The target is a bacterial DUF4102 domain-containing protein.

Target sequence: MLTDIQIRQAKGNGKAQRLWDERGLYLEVTPPGGKVWRFKYRMNGKEKRIGFGRYPDVPLALARERREEARKLLAAGVDPSVQRQAQKAATEAI

Starting antibody Fv, numbered sequentially along each chain: VH: EVQLVESGGGLVQPGGSLRLSCAASGFTLLYYRMHWVRQAPGKGLEWVASIHHLKGKTYYADSVKGRFTISADTSKNTAYLQMNSLRAEDTAVYYCARALFFNTLDYWGQGTLVTVSS VL: DIQMTQSPSSLSASVGDRVTITCRASQSIYIALAWYQQKPGKAPKLLIYSASILYSGVPSRFSGSRSGTDFTLTISSLQPEDFATYYCQQHGIIPFTFGQGTKVEIK

The predicted pose of the binder on its target:
Amino acid sequence: MLTDIQIRQAKGNGKAQRLWDERGLYLEVTPPGGKVWRFKYRMNGKEKRIGFGRYPDVPLALARERREEARKLLAAGVDPSVQRQAQKAATEAI
Amino acid sequence: EVQLVESGGGLVQPGGSLRLSCAASGFTLLYYRMHWVRQAPGKGLEWVASIHHLKGKTYYADSVKGRFTISADTSKNTAYLQMNSLRAEDTAVYYCARALFFNTLDYWGQGTLVTVSS
Amino acid sequence: DIQMTQSPSSLSASVGDRVTITCRASQSIYIALAWYQQKPGKAPKLLIYSASILYSGVPSRFSGSRSGTDFTLTISSLQPEDFATYYCQQHGIIPFTFGQGTKVEIK
Repeated sequence: MLTDIQIRQAKGNGKAQRLWDERGLYLEVTPPGGKVWRFKYRMNGKEKRIGFGRYPDVPLALARERREEARKLLAAGVDPSVQRQAQKAATEAI
Repeated sequence: EVQLVESGGGLVQPGGSLRLSCAASGFTLLYYRMHWVRQAPGKGLEWVASIHHLKGKTYYADSVKGRFTISADTSKNTAYLQMNSLRAEDTAVYYCARALFFNTLDYWGQGTLVTVSS
Repeated sequence: DIQMTQSPSSLSASVGDRVTITCRASQSIYIALAWYQQKPGKAPKLLIYSASILYSGVPSRFSGSRSGTDFTLTISSLQPEDFATYYCQQHGIIPFTFGQGTKVEIK
């Protein structure tokens, strides 16, 4: 499980890095050191990802809530990425 | 426990102004999109406005665009609806509601009544 | 704008009845449909979101389904506390629009 200390101490090293939490949630540390929440999942035999926003605007606890919301969609057979697109003019990914 | 408490409703003359407040507790308002939804007496629900705090984006129903302004003070964990140039058809109970990441309104306040009458 | 046409506008039913309420979207909203319950003088409460996902704490007698742009709320065995007005709402595209409501009354 990922901790707040690990997130704060993570730095860019010129390569993309993934710091894994559980059940598909990870923090992507970009080459320059930006931090973006991702949720990795499989749908119809394909690997997919959806973004949950940037750290620190989205802290660990909120990223985990968003993971659980997306996992409920998956359990119901709904692709979170397709659900996100249905939200066109209403919202944009953080 | 998550709670939303609206305040600031009352009786106002046509053309007047009111500011509604929505005090949030049990969650950090900055992290959620907030919505105002109204219900005229004996009528159905109508979406009024939304705010995406982190992006600084606001959205309005056509019926209120140019007259209403949604805002928030994240340090007070409170959302606001400034209502100007009020009309009789704005008479309603105004609810604030919290949206989940995929836009369902999972928590609603109890509402505050706005009456616009001469 | 996406119109949500809800039917019936009202119905009378007895405790224990199976109740079905329908909602049709004027264009595709995929599964971005929520159902709310509202009692007089109270705020709406979320029952179902994304067409079929039961919100936490909502009794299992409530269920939702989709066929294309037609959405259904079902109460399998109506209870005394279920007499209320029910609203559908599309939550995909601004402006978010609600059905006109269905009042469920005691027969």

All structures and binding effects described here are predicted by a model, and none has been measured.

The first design makes the swap VL Ile31Leu, where isoleucine rests against target Val78. The result is a predicted gain, and this design becomes the reference. Leucine keeps the Val78 contact, while neighboring VL Tyr30 reaches target Gln83 and hydrogen-bonds to the Asp79 backbone. Moving the side-chain branch outward may let the loop settle more comfortably.

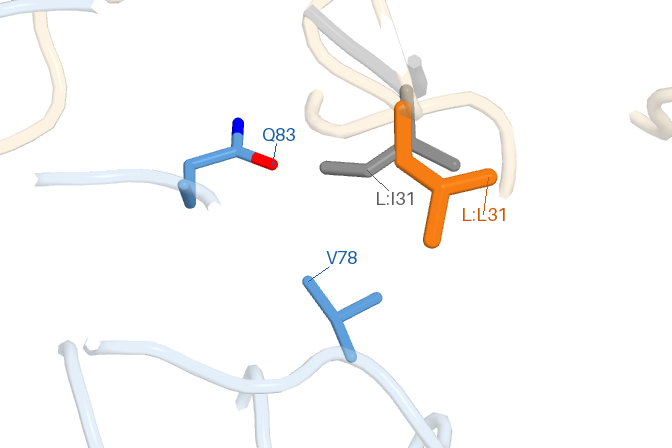
VL Ile31Leu near target Val78 and Gln83, with the old side chain gray, the new one orange and target residues blue. These views use one predicted model apiece and draw its polar contacts as dashes; only those that persist from model to model count as bonds in the text.

VL Ile53Val shortens a side chain that lies on target Leu73 and Ala76. Predicted binding is essentially unchanged, and the reference stands. Valine covers both residues and VL Tyr49 joins it on Leu73, but VL Tyr30 loses its bond to Asp79, so the changes may cancel.

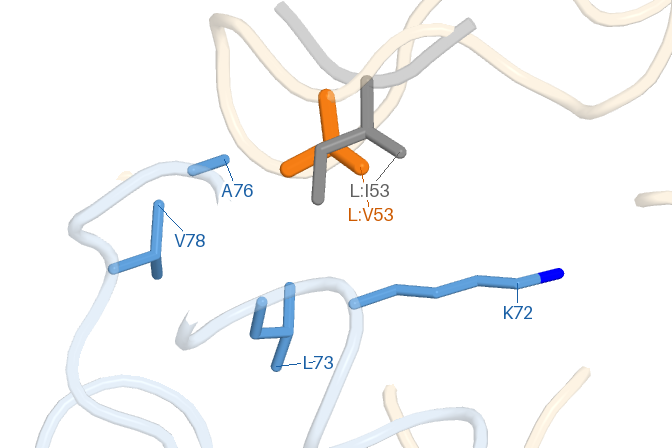
VL Ile53Val with target Lys72, Leu73, Ala76 and Val78.

VH Tyr32Phe is paired with VL Ile93Leu. The tyrosine hydrogen-bonds to target Glu65, and the isoleucine contacts Ala90. This design scores below the reference. Leucine retains Ala90, whereas phenylalanine only grazes Leu62 and Glu65. The missing hydroxyl is the likelier cause, although neither swap is tested alone.

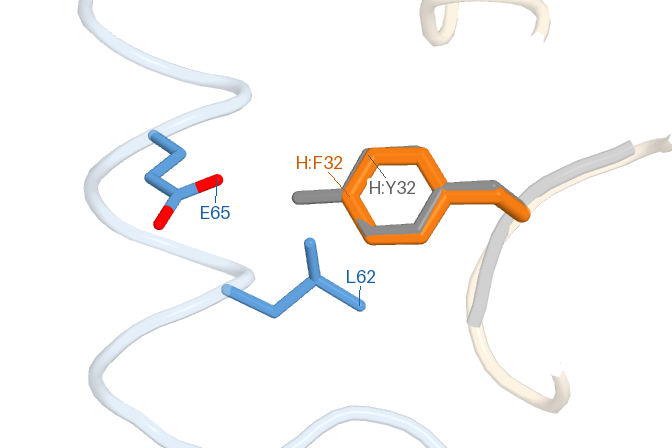
VH Tyr32Phe with target Leu62 and Glu65.

VH Phe101Tyr, VL Ser50Asn and VL Ile94Phe come together. Phe101 sits against target Phe52, Arg66 and Arg84, Ser50 hydrogen-bonds to Gln83, and VL Ile94 touches the target's own Ile94. The combination is computed to be unfavorable. Most contacts survive, but VH Tyr101 hydrogen-bonds to Arg84 instead of packing against it, and VL Tyr30 releases Asp79. No single swap can be blamed.

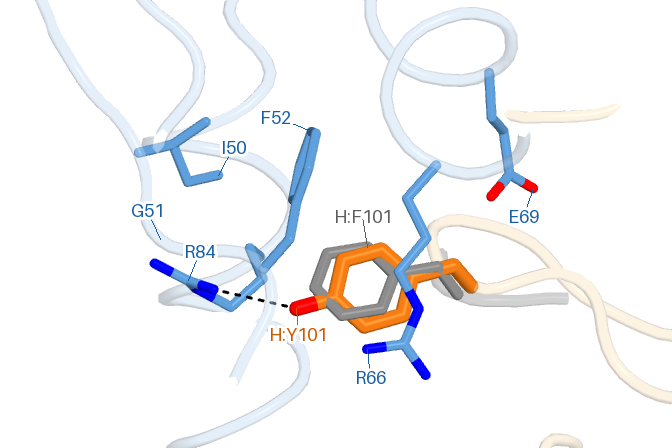
VH Phe101Tyr with target Phe52, Arg66, Glu69 and Arg84.

VL Ile53Thr alters the residue covering target Leu73 and Ala76. A large predicted loss follows, and the model cannot place the antibody with confidence. Threonine is shaped much like the tolerated valine, which suggests that its polar hydroxyl is unsuited to this hydrophobic patch.

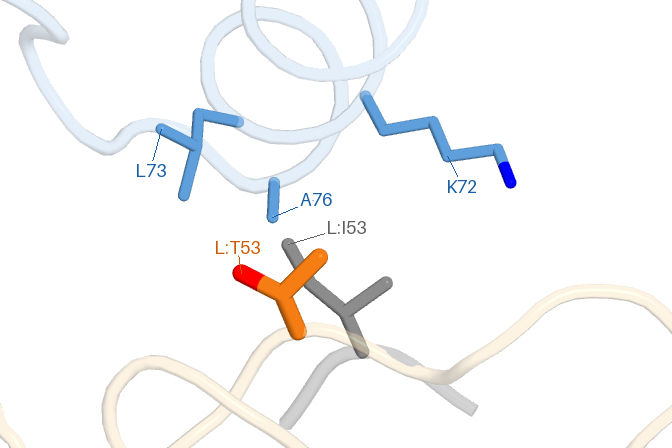
VL Ile53Thr with target Lys72, Leu73 and Ala76.

VL Ala32Gln and VL Ser52Val replace small residues that only brush target Gln83 and Ala76, respectively. The pair is expected to help and enters the reference. VL Gln32 lies along Gln83 and Gln87 and hydrogen-bonds to the Gln83 backbone. VL Leu31 also gains a backbone bond to Gln83, while VL Tyr30 gives up Asp79. Since valine merely skims Val78, the longer, polar glutamine is the more plausible contributor, though it is not isolated.

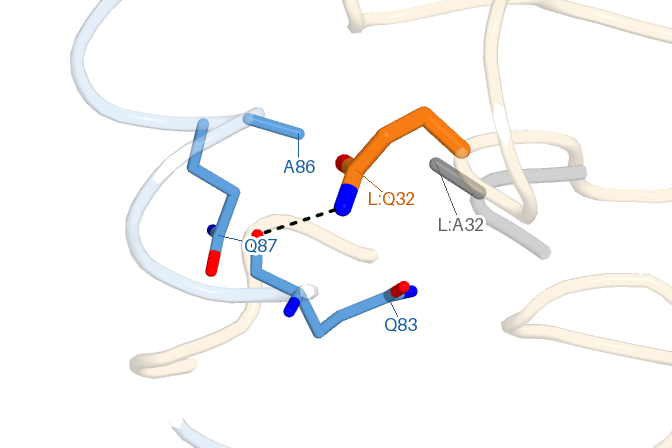
VL Ala32Gln with target Gln83, Ala86 and Gln87.

VL Tyr30Phe removes the hydroxyl from a ring resting on target Val82 and Gln83. This design is a poorer predicted binder. The ring keeps Val82 but trades Gln83 for Ala86. The hydroxyl may help orient it, although the reference shows no hydrogen bond that would explain the difference.

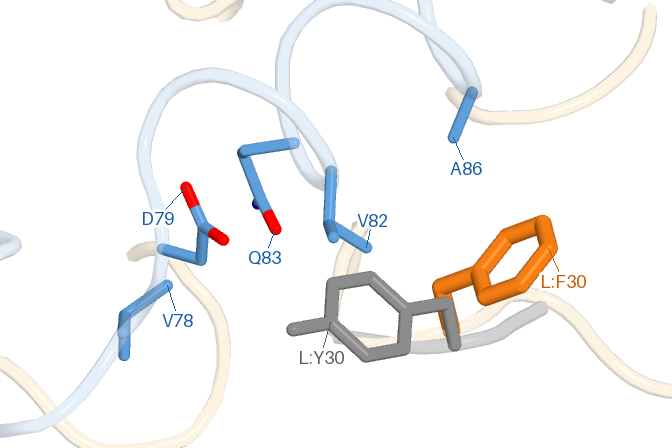
VL Tyr30Phe with target Val82, Gln83 and Ala86.

In VH Leu100Ile, the original leucine leans on target Glu69. The swap is computed to be strongly unfavorable. Isoleucine makes no stable contact, and VH Phe102 comes away from Ile50, Glu69 and Ala70. Branching next to the backbone probably distorts the CDR-H3 loop and unseats that ring.

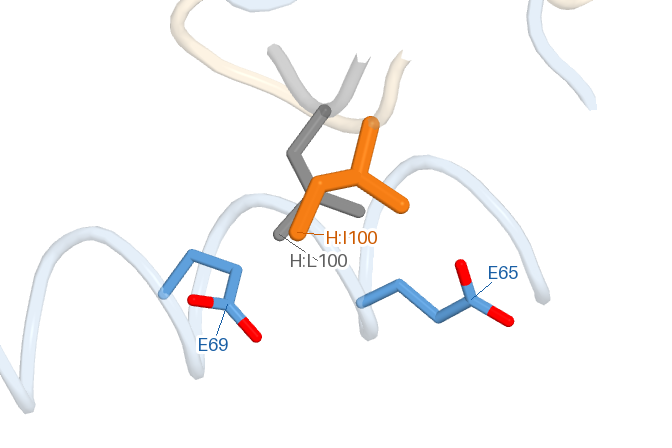
VH Leu100Ile with target Glu65 and Glu69.

VH Leu100His and VH Asn103Lys change residues that contact target Glu69 and Gln87, respectively. The design scores far below the reference. Both contacts persist and VL Tyr49 gains a hydrogen bond to Glu69, but the VH Phe101 backbone loses its own. A shifted loop could be responsible, with either swap contributing.

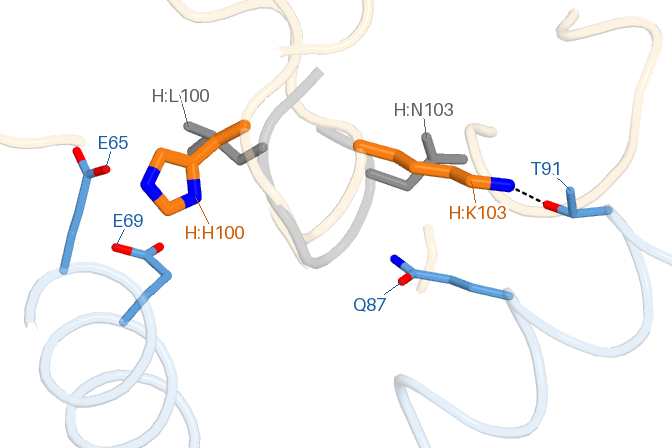
VH Leu100His and VH Asn103Lys with target Glu65, Glu69, Gln87 and Thr91.

VH Phe101His and VH Phe102Asp replace adjacent aromatic residues. The first contacts target Phe52, Arg66 and Arg84, and the second lies among Ile50, Glu69, Ala70, Leu73, Pro80, Gln83 and Arg84. Together they are expected to hurt badly. Histidine retains only Arg66, aspartate makes just a backbone bond to Gln87, and both backbone bonds to Glu69 disappear. These polar groups appear unable to fill a largely hydrophobic pocket, and nearby Glu69 may repel the aspartate.

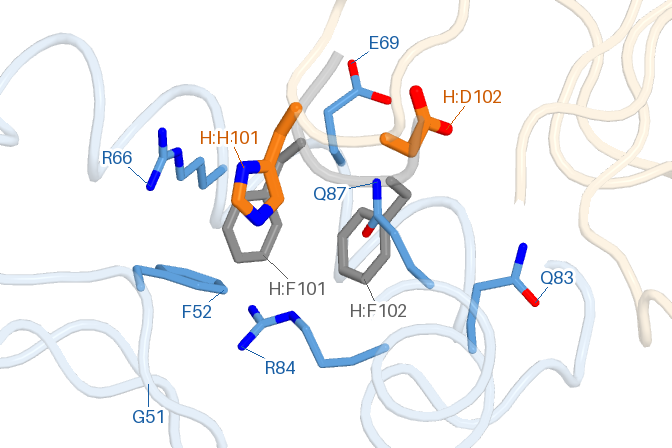
VH Phe101His and VH Phe102Asp with target Phe52, Arg66, Glu69, Arg84 and Gln87.

VL Ile53Val returns, now in a reference carrying VL Gln32 and Val52, with isoleucine still on target Leu73 and Ala76. This time it scores above the reference and is kept. Valine again holds both contacts and lets VL Tyr49 reach Leu73. The earlier offsetting loss, the VL Tyr30 bond to Asp79, is already absent here, which may explain the different outcome.

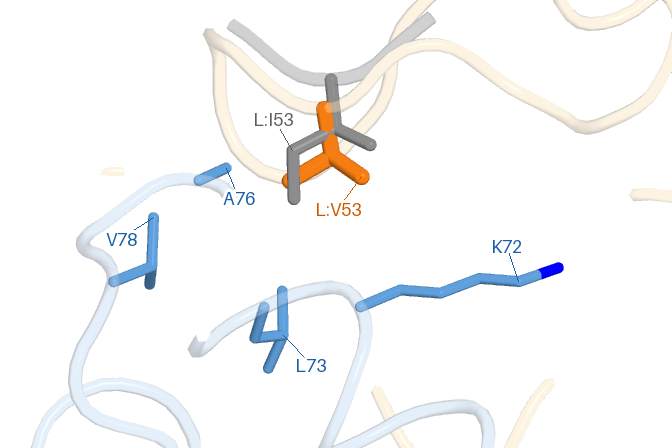
VL Ile53Val with target Lys72, Leu73, Ala76 and Val78.

VH Phe101Val exchanges the ring that meets target Phe52, Arg66 and Arg84 for a small branched group. The outcome is a predicted loss. Valine touches only Glu69, and VH Phe102 loses Ile50 and its backbone bond to Glu69. New contacts with Gln87 apparently cannot compensate for the vacated pocket.

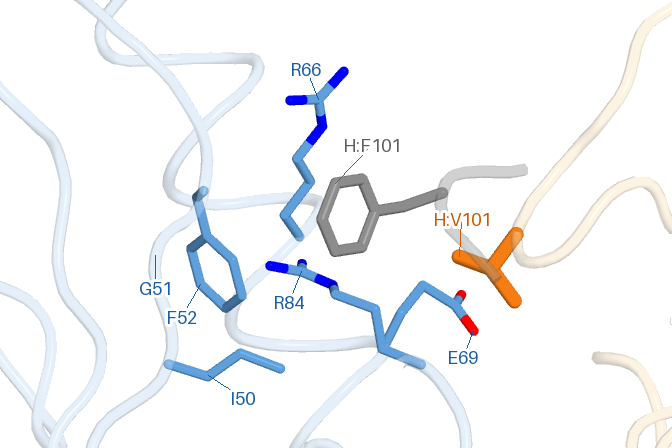
VH Phe101Val with target Phe52, Arg66, Glu69 and Arg84.

VL Tyr30Thr replaces a ring spanning target Val82, Gln83 and Ala86. It is expected to hurt. Threonine scarcely reaches Gln83 and Ala86, and VL Gln32 loses a hydrogen bond to Gln83. Taken with the phenylalanine design, this suggests that the position needs both the ring and its hydroxyl.

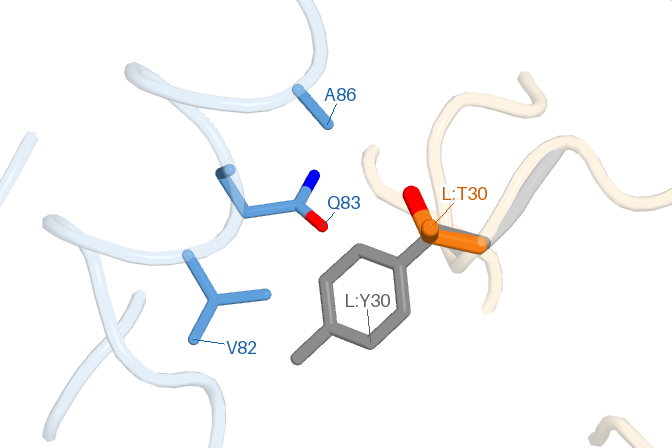
VL Tyr30Thr with target Val82, Gln83 and Ala86.

VH Phe101Leu puts a larger aliphatic group in place of the ring against target Phe52, Arg66 and Arg84. This is a much poorer predicted binder than the reference. Leucine contacts Arg66 and Glu69 but misses Phe52 and Arg84, and VH Phe102 again leaves Ile50. Hydrophobicity alone seems insufficient, though the contacts do not explain why leucine fares worse than valine.

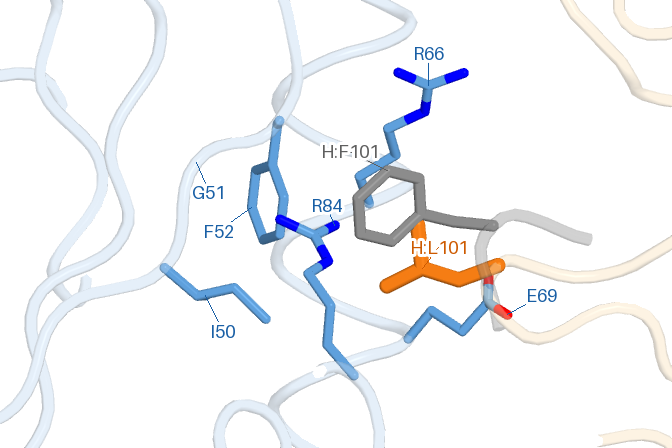
VH Phe101Leu with target Phe52, Arg66, Glu69 and Arg84.

VL Val52Ile lengthens a side chain in faint contact with target Ala76 and Val78. The design scores level with the reference and is not adopted. Isoleucine sits more firmly on Val78, but this peripheral contact seems to add little.

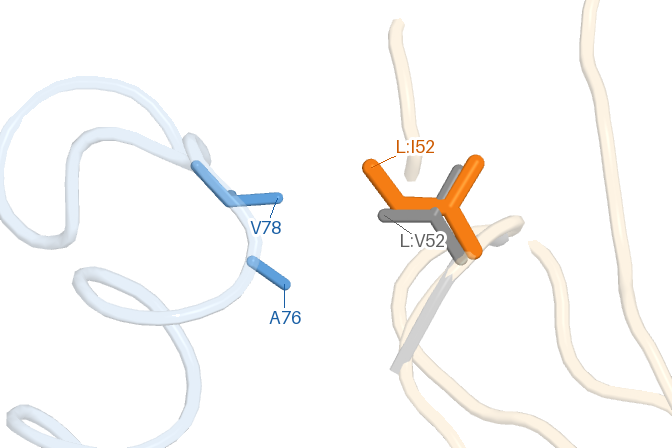
VL Val52Ile with target Ala76 and Val78.

VH Thr28Ile accompanies VL Ile93Pro and VL Ile94Leu. The threonine has no lasting target contact, VL Ile93 rests on target Ala90, and VL Ile94 just reaches the same alanine. The set is computed to be favorable and becomes the reference. Proline keeps Ala90, leucine meets target Ile94, and VH Ile28 stays clear of the target. Proline may stiffen CDR-L3 while leucine adds hydrophobic contact, but the three effects cannot be separated.

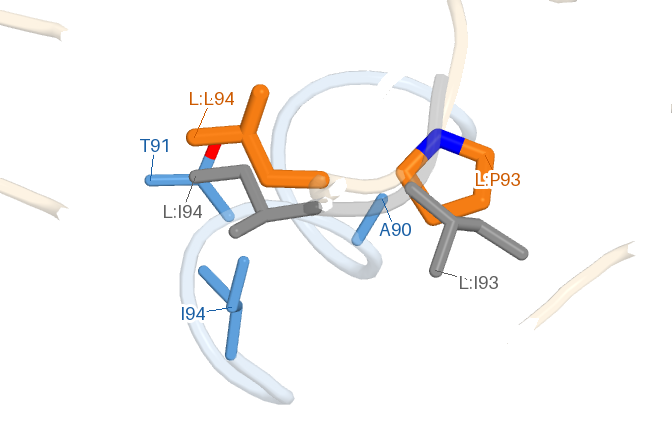
VL Ile93Pro and VL Ile94Leu with target Ala90, Thr91 and Ile94.

VH Tyr31Asn, VH Tyr32Arg and VH Asn103Lys are combined. Tyr31 covers target Pro59 and Leu62, Tyr32 lies against and hydrogen-bonds to Glu65, and Asn103 contacts Gln87. The design scores below the reference. Asparagine bonds to the Asp57 backbone but loses Pro59, arginine forms a salt bridge with Glu65, and lysine adds a hydrogen bond to Thr91. Such polar links compete with water and may not repay the loss of two rings, although no swap is isolated.

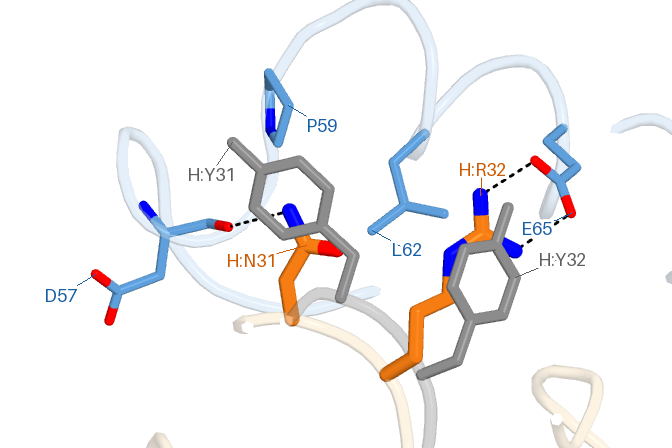
VH Tyr31Asn and VH Tyr32Arg with target Asp57, Pro59, Leu62 and Glu65.

VH Phe101Met substitutes a flexible chain for the ring contacting target Phe52, Arg66 and Arg84. It produces a large predicted loss. Methionine reaches Phe52, Arg66 and Glu69 but not Arg84, and VH Phe102 parts from Ile50, as with valine and leucine. A flat, rigid ring probably both suits the arginines and holds its neighbor in place.

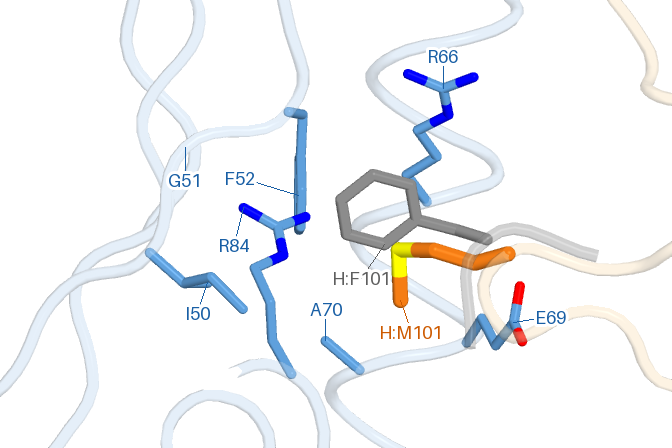
VH Phe101Met with target Phe52, Arg66, Glu69 and Arg84.

The best design carries VH Thr28Ile together with VL Ile31Leu, Ala32Gln, Ser52Val, Ile53Val, Ile93Pro and Ile94Leu. It is a far better predicted binder than the starting antibody, and its interface is modelled with confidence.

Final sequence: VH: EVQLVESGGGLVQPGGSLRLSCAASGFILLYYRMHWVRQAPGKGLEWVASIHHLKGKTYYADSVKGRFTISADTSKNTAYLQMNSLRAEDTAVYYCARALFFNTLDYWGQGTLVTVSS VL: DIQMTQSPSSLSASVGDRVTITCRASQSIYLQLAWYQQKPGKAPKLLIYSAVVLYSGVPSRFSGSRSGTDFTLTISSLQPEDFATYYCQQHGPLPFTFGQGTKVEIK

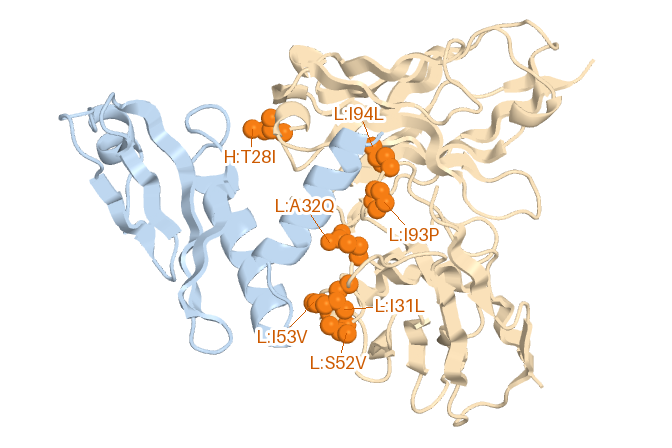
The final complex, with the target pale blue, the binder pale orange and side chains that differ from the start shown as orange spheres.

For this target, the predictions favor an intact CDR-H3 core. VH Phe101 lies against target Phe52, Arg66 and Arg84, VH Phe102 fills the pocket around Ile50, Ala70, Leu73 and Pro80, and both bond to Glu69 through their backbones, with VH Leu100 alongside. Tyrosine is preferred at VL 30, on Val82 and Gln83, and designs retaining VH Tyr31 and Tyr32 near Pro59, Leu62 and Glu65 fare better than those replacing them.

The predicted gains come mainly from VL. The favored pattern is leucine at 31 against target Val78, a small hydrophobic residue at 53 on Leu73 and, on the evidence of combined swaps, glutamine at 32 bonding to Gln83, with proline and leucine at 93 and 94 facing target Ala90 and Ile94. The predictions disfavor aliphatic replacements for VH Phe101, polar replacements for the two central rings, isoleucine at VH 100, threonine at VL 53, and giving up aromatic packing for additional polar contacts.